# A nanobody on the helical face of a Vibrio lipoprotein

The surface covered by this nanobody was largely helical. Its target, a lipoprotein from Vibrio, presented a helical stretch that mixed hydrophobic and polar side chains, with a glutamate from another helix alongside. All structures and binding changes here were computed predictions, not measurements.

Target sequence: MKKIQRSVLALSLLGLIAGCQLTASEPLQPTANQDIIESAKNELDGIEELEVSDEGVITFTQRLRTPGTYWIPARIKELSYDISCVQLSYFIDRGMVVKSAFLGARGRVEYYDMERCMKDTPFQ

Starting nanobody: QVQLVESGGGMVQPGGSLRLSCAASGFPFEIYLMSWVRRAPGKGPEWVSSINHDSSYILYADSVKGRFTISRDNAKNTLYLQMNSLKPEDTALYYCAKGVFPFFVSLDDWGQGTQVTVSS

Predicted complex (target, then binder):
């Protein structure tokens, strides 16, 4: 039984003008409850490429394996959509955010939540 | 202890049909994307099809698209593959798998497979 007041830490910042920042500058906030985050940790703990944060972010990290190669934007888009919106869809649908980090030449970081998955759904 | 038990294989003539089943236990089946993978004689594993947790995304290899249909029943913890218009090239040992690209760590949870033989 956890009695830790973790939710109270978010309230320590209420003394500032937070309203404008919440509406304009924070595009991908996790909304998953603690039970979903715990389930993600339990089920994804053994997958080397994945990490689950306490805040509800699943981080997928992939490196280029062949020297002299580089990431292509279309490939990054396909992989980040597939991992987030297809493979991790159970957690996306329940308010988690997936961060995909593509390391190496011309790599980037992509973020998905349910809203972006719905907007980015490809025609197949 | 993850268990995946494939069944429904057999011998059929070209053009025939088979329906494969995969009974899952030991993990929360309804959370996972599930896949079918096959191994033809003398070849490495070849991905066939995948289905996400609620069946809202379904993917097929080009070689089976239009002939095979993947489905799942989360209440029964069961994955299915309906195979129609079978060809000799479909002869293989068929496995179900928990996850697929890029979640290759789930490959340790494969069952024994079910043999499909399409007579030539």
């Amino acid at each position: 039984m956890k009695k830790i007041q973790r939710s109270v830490l978010a309230l320590s910042l209420l003394g500032l003008i937070a309203g404008c920042q919440l509406t304009a500058s924070e595009p991908l906030q996790p909304t998953a409850n603690q039970d979903i985050i715990e389930s993600a940790k339990n089920e994804l703990d053994g997958i080397e490429e994945l990490e689950v944060s306490d805040e509800g972010v699943i981080t997928f990290t992939q490196r280029l394996r062949t020297p002299g190669t580089y990431w292509i934007p279309a490939r990054i888009k396909e992989l980040s959509y597939d991992i987030s919106c297809v493979q991790l869809s159970y957690f996306i649908d329940r308010g988690m955010v997936v961060k995909s980090a593509f390391l190496g030449a011309r790599g980037r970081v992509e973020y998905y939540d349910m809203e972006r998955c719905m907007k980015d759904t490809p025609f197949q | 202890q993850v268990q995946l038990v494939e069944s429904g294989g057999g011998m059929v003539q070209p053009g025939g049909s088979l329906r494969l089943s995969c009974a899952a236990s030991g993990f929360p089946f309804e959370i996972y994307l599930m896949s079918w993978v096959r191994r033809a004689p003398g070849k490495g594993p070849e991905w066939v099809s995948s289905i996400n947790h609620d069946s809202s995304y379904i993917l097929y290899a080009d070689s089976v698209k239009g002939r095979f249909t993947i489905s799942r029943d989360n209440a029964k913890n069961t994955l299915y593959l309906q195979m129609n218009s079978l060809k000799p090239e479909d002869t293989a040992l068929y496995y179900c798998a928990k996850g697929v690209f890029p979640f290759f760590v789930s490959l340790d949870d494969w069952g024994q497979g079910t043999q499909v033989t399409v007579s030539s």

Numbering runs sequentially along each chain, not by an antibody scheme. All three binding loops, CDR1, CDR2 and CDR3, met the target. Each design made one replacement in the reference, the best nanobody up to that point.

## CDR1 and CDR2 along the helix

I31L altered a CDR1 isoleucine that rested against the target's Tyr90 and Phe91. The design was predicted to bind much more weakly. Leu31 still met both rings, while elsewhere CDR3 gained contacts and the binder's Tyr57 left the target's Tyr81. The position of the side-chain branch may have mattered, but the contacts did not explain so large a loss.

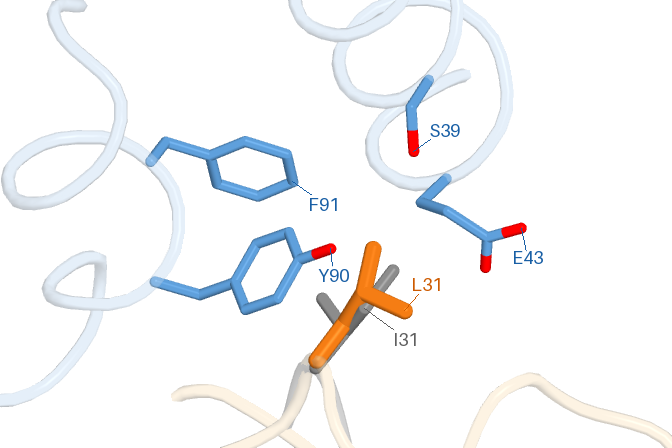
I31L beside target Tyr90 and Phe91, with the old side chain gray, the new one orange and target residues blue. These views use one predicted model apiece and draw its polar contacts as dashes; some don't hold up in repeat predictions, and the text doesn't count them.

I31V shortened the same isoleucine where it met the target's Tyr90 and Phe91. Predicted binding was again far weaker. The nanobody could not be placed reliably, so poor reach by valine remained only a possible explanation.

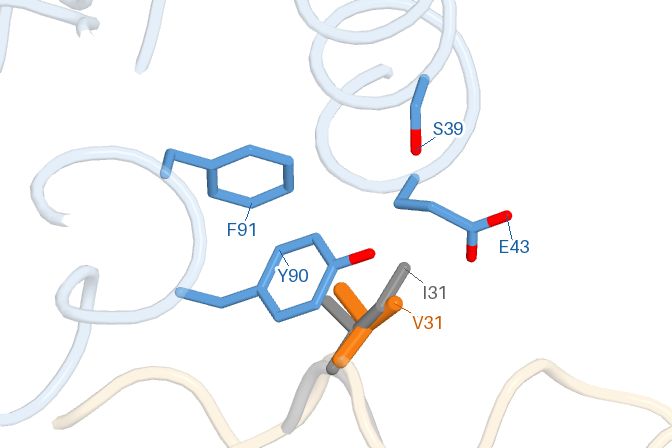
I31V near target Tyr90 and Phe91.

In CDR2, N52S replaced an asparagine that lay against the target's Val86 and hydrogen-bonded to its Ser89. This was expected to hurt binding. Ser52 only grazed those residues, probably because it was too short to preserve the bond.

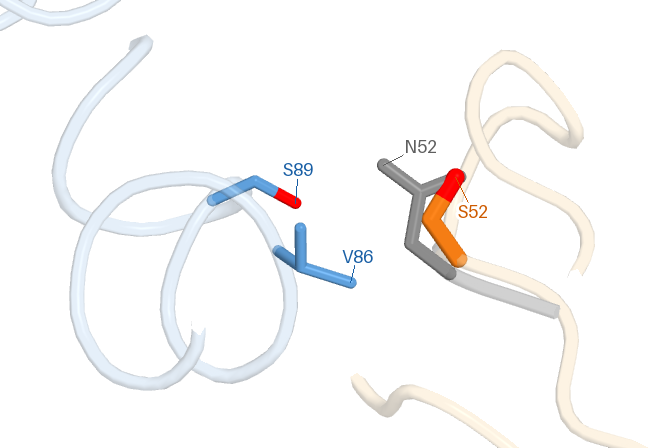
N52S with target Val86 and Ser89.

L33N put an amide in place of the CDR1 leucine that sat on the target's Val86 and Gln87. The prediction was for much weaker binding, and no dependable arrangement of the complex emerged. The two residues are similar in size, which suggested that burying a polar group here was costly.

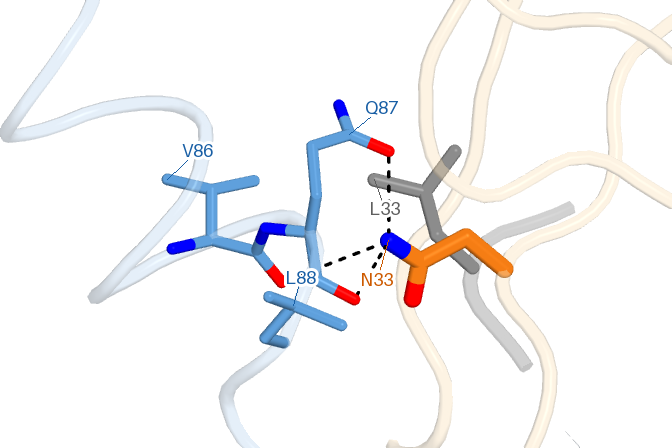
L33N beside target Val86, Gln87 and Leu88.

## CDR3 and the neighboring glutamate

F103H changed a CDR3 phenylalanine that leaned on the target's Ile83. The design was predicted to bind about as well as the reference and was not kept. His103 merely brushed the target's Glu49, Phe60, Leu79, Ile83 and Gln87, so the original ring's packing had perhaps contributed little.

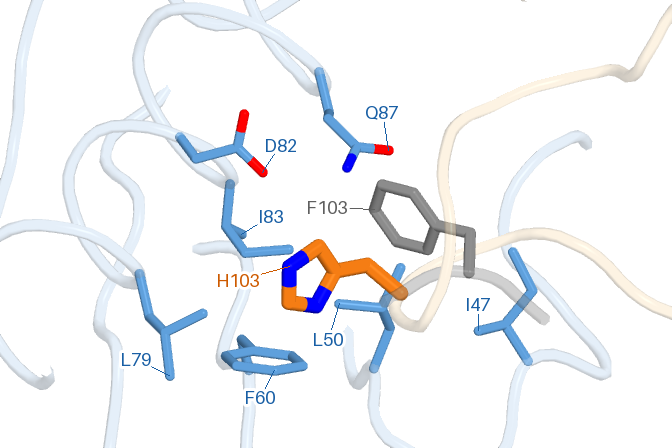
F103H among target Phe60, Leu79, Ile83 and Gln87.

Y32D exchanged the CDR1 tyrosine that both touched and hydrogen-bonded to the target's Glu43. It was expected to hurt badly. The modelled complex was too uncertain to read, but aspartate plausibly lost the ring's packing while bringing a negative charge near the glutamate.

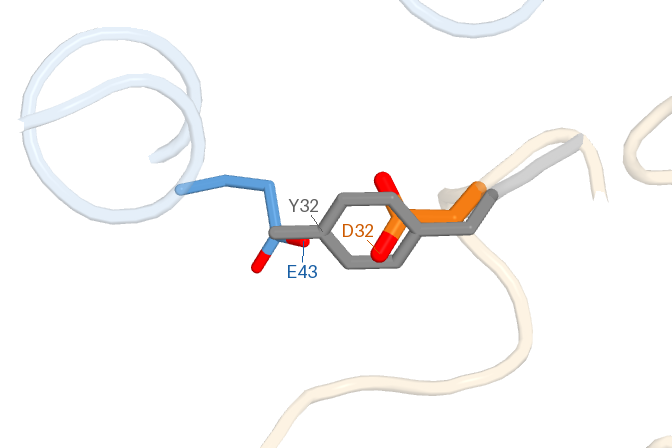
Y32D with target Glu43.

F101Y added a hydroxyl to a CDR3 ring that only skimmed the target's Gln87. Predicted binding hardly changed, and the starting nanobody remained the reference. Tyr101 found no consistent partner, which may explain the indifference, although the binder's Val100 now settled against that glutamine.

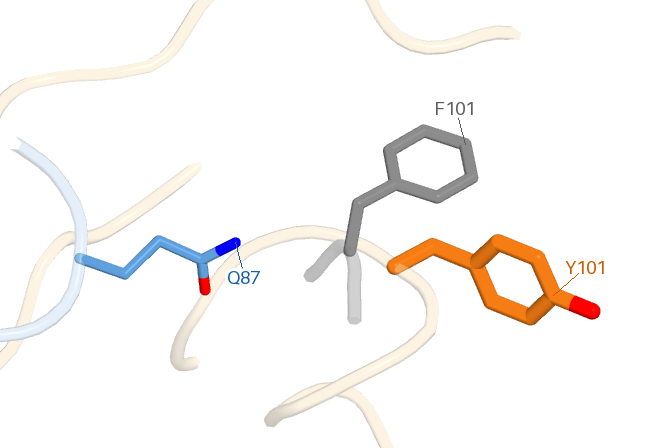
F101Y near target Gln87.

## Around the target's Gln87 and Ser89

V100M lengthened a CDR3 valine that made only glancing contact with the target's Gln87. This design was predicted to bind more tightly and became the reference. Met100 lay against the glutamine and formed a backbone hydrogen bond with it. The longer, flexible side chain probably closed a gap and helped seat the loop.

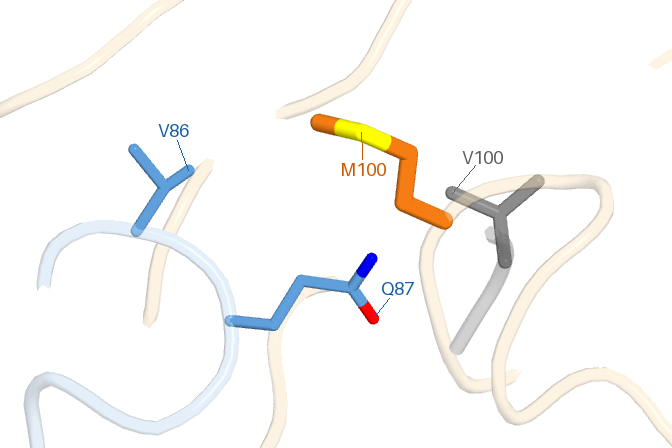
V100M beside target Val86 and Gln87.

With Met100 carried forward, N52Y replaced the CDR2 asparagine bonded to the target's Ser89. Much weaker binding was predicted, with no trustworthy placement of the nanobody. Together with the serine result, this suggested a site suited to asparagine's length, with too little room for a large ring.

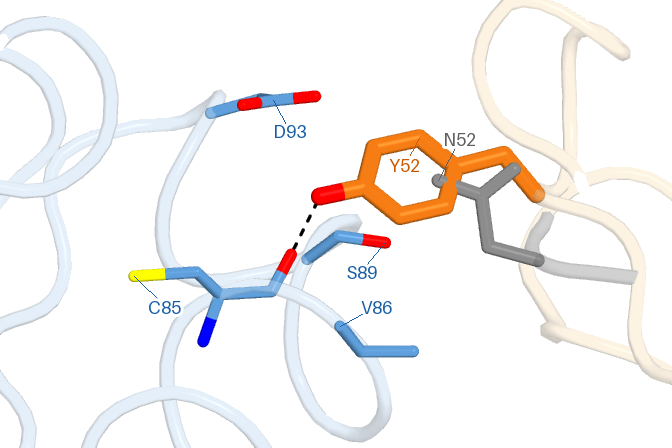
N52Y near target Val86, Ser89 and Asp93.

G99E gave a side chain to a CDR3 glycine at the fringe of the target's Gln87. The replacement was expected to hurt. Glu99 still scarcely reached the glutamine, but the nanobody shifted: its Glu30 and Phe101 gained contacts, its Tyr32 lost a hydrogen bond to the target's Glu43 backbone, and its Tyr57 left the target's Tyr81. Glycine's small size or backbone freedom may have supported the earlier fit.

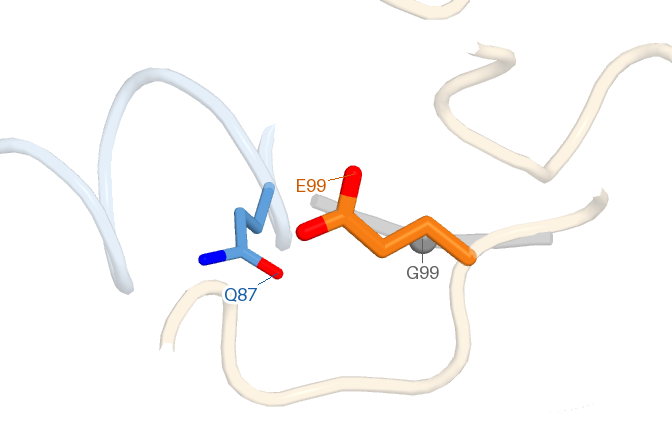
G99E with target Gln87.

F104Q replaced a CDR3 phenylalanine that, in this reference, rested on the target's Ile47, Leu50 and Gln87. Binding was predicted to stay about the same, and the reference stood. Gln104 held no lasting contact, but the binder's Phe103 now met the target's Gln87, possibly compensating. A visible contact was thus not necessarily an essential one.

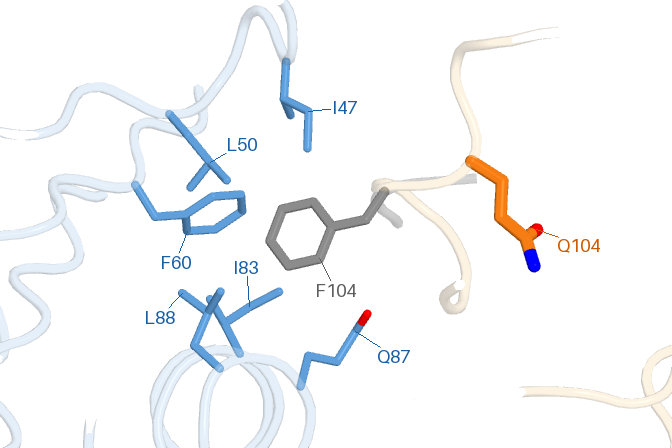
F104Q near target Ile47, Leu50 and Gln87.

## From the target's Val86 to its Asp93

I31M returned to the CDR1 isoleucine on the target's Tyr90 and Phe91. Tighter binding was predicted, making I31M+V100M the reference. Met31 packed against the tyrosine alone, so added contacts were not the explanation. An unbranched, flexible chain may have fitted where leucine and valine did not, though those were tried before Met100 was present.

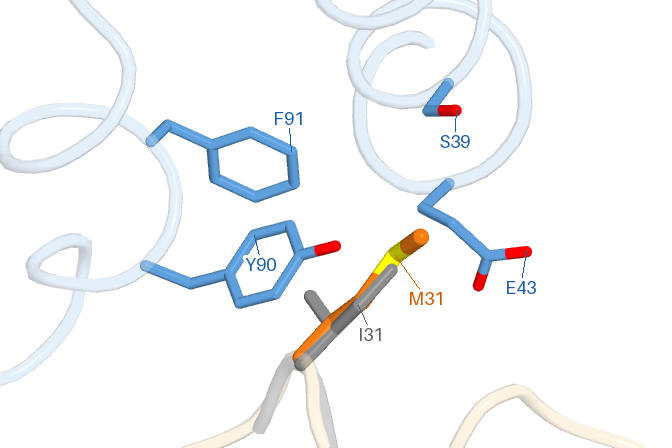
I31M beside target Tyr90 and Phe91.

L33G removed the CDR1 side chain covering the target's Val86 and Gln87. The design was predicted to bind far more weakly. Gly33 made no stable contact, although the binder's Met100 now reached that valine. As with asparagine at this position, the likely cost was the loss of hydrophobic cover.

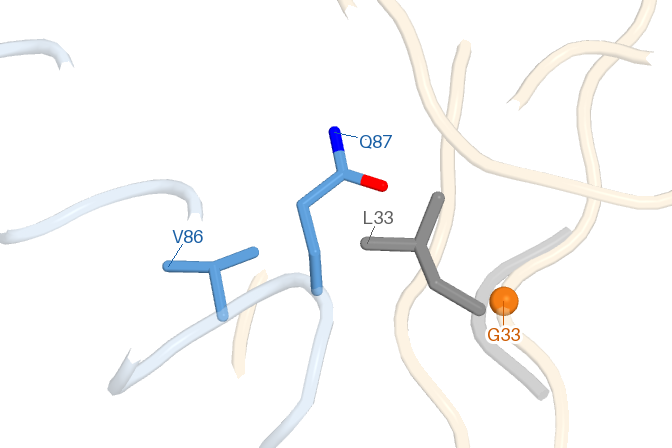
L33G with target Val86 and Gln87.

H53F altered a CDR2 histidine that lay against the target's Ser89 and Tyr90 and hydrogen-bonded to its Ser89, Asp93 and Tyr90 backbone. This was expected to hurt binding. Phe53 touched all three residues, but its ring could not supply the hydrogen bonds, which probably accounted for the decline.

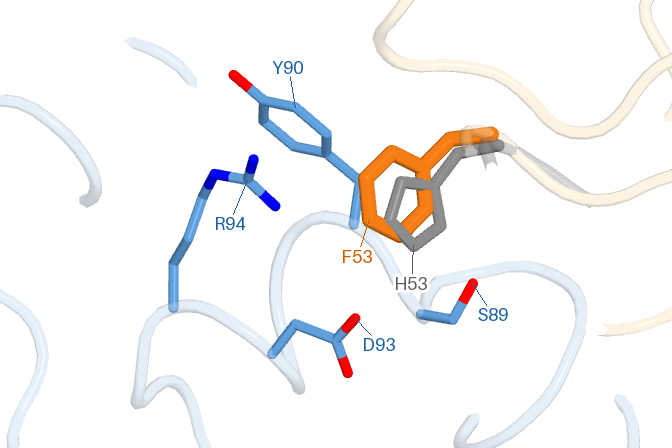
H53F among target Ser89, Tyr90 and Asp93.

## The patch around the target's Phe60 and Ile83

F103L replaced the CDR3 ring that by now contacted the target's Phe60, Leu79 and Ile83. The design was predicted to bind more tightly, and I31M+V100M+F103L became the reference. Leu103 nestled among the target's Leu50, Phe60, Ile83, Gln87 and Leu88. The binder's Phe101 gained a backbone hydrogen bond to the target's Gln87, and the binder's Pro102 met the target's Phe60 and Ile83, although binder Tyr57 lost target Tyr81. Leucine seemingly fitted this mostly hydrophobic patch better than the flat rings of phenylalanine or histidine, letting the loop draw closer.

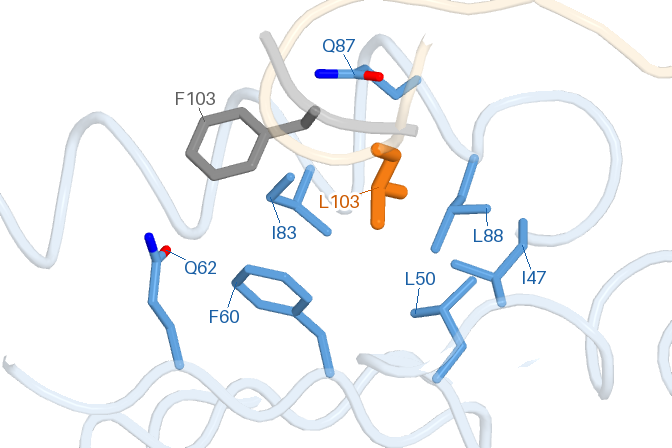
F103L among target Leu50, Phe60, Ile83, Gln87 and Leu88.

## CDR2 at the end of the helix

H53Q put glutamine in place of the histidine bonded to the target's Ser89, Asp93 and Tyr90 backbone. Far weaker binding was predicted, and the nanobody's position was uncertain. Glutamine can form hydrogen bonds, so polarity alone appeared insufficient.

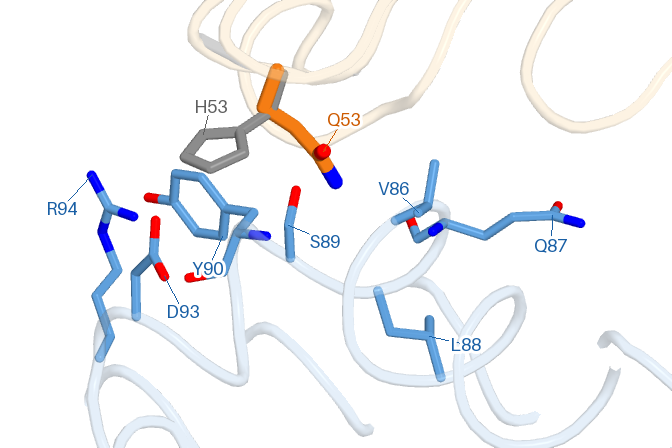
H53Q laid onto the reference's pose, near target Ser89, Tyr90 and Asp93.

H53L substituted leucine for the same histidine, which also pressed on the target's Ser89 and Tyr90. This too was expected to hurt severely. No reliable contacts could be read, but leucine offered neither a ring nor side-chain hydrogen bonds, and both may have been needed.

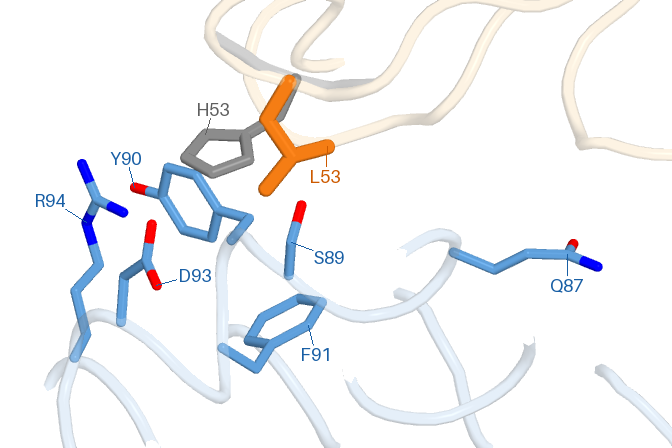
H53L laid onto the reference's pose, beside target Ser89, Tyr90 and Asp93.

H53Y placed tyrosine where that histidine met the target's Ser89, Tyr90 and Asp93. It was predicted to bind about equally well, leaving the reference unchanged. Tyr53 lay against all three and hydrogen-bonded to the target's Asp93 and Arg94, while the binder's Tyr57 regained the target's Tyr81. Of the replacements tried here, only tyrosine shared histidine's combination of a ring and a hydrogen-bonding group, which likely explained its tolerance.

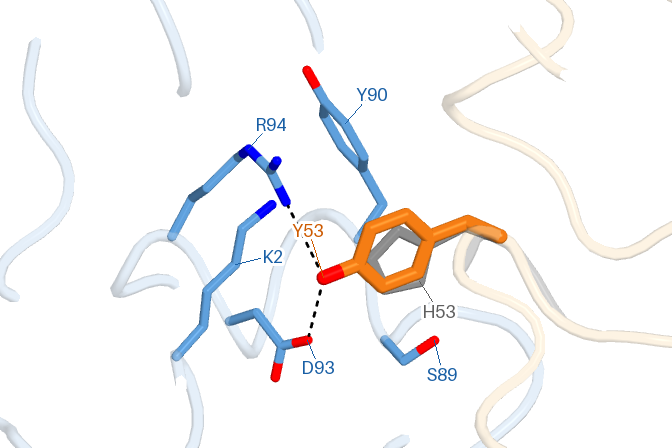
H53Y with target Ser89, Tyr90, Asp93 and Arg94.

## The whole interface

The best design was I31M+V100M+F103L. Its interface was modelled with confidence, and it was predicted to bind much more tightly than the starting nanobody.

Final nanobody: QVQLVESGGGMVQPGGSLRLSCAASGFPFEMYLMSWVRRAPGKGPEWVSSINHDSSYILYADSVKGRFTISRDNAKNTLYLQMNSLKPEDTALYYCAKGMFPLFVSLDDWGQGTQVTVSS

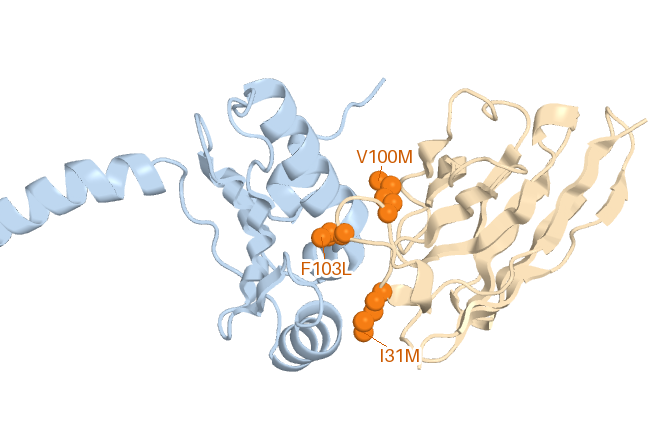
The final complex, with the target pale blue, the binder pale orange and the side chains changed by I31M+V100M+F103L as orange spheres.

In the binder's CDR1, the predictions favored flexible methionine at 31 against the target's Tyr90 and Phe91, tyrosine at 32 beside its Glu43, and hydrophobic leucine at 33 over its Val86 and Gln87. In CDR2, they favored asparagine at 52 for the target's Ser89 and a hydrogen-bonding ring, histidine or tyrosine, at 53 near its Asp93. In CDR3, they preferred glycine at 99, methionine at 100 against the target's Gln87, and leucine at 103 in the patch around its Phe60 and Ile83. Binder positions 101 and 104 each tolerated the one replacement tried.

The predictions argued against leucine or valine at binder position 31, acidic side chains at 32 or 99, loss of hydrophobic bulk at 33, a shorter or much bulkier residue at 52, and side chains at 53 that lacked either the ring or the ability to hydrogen-bond.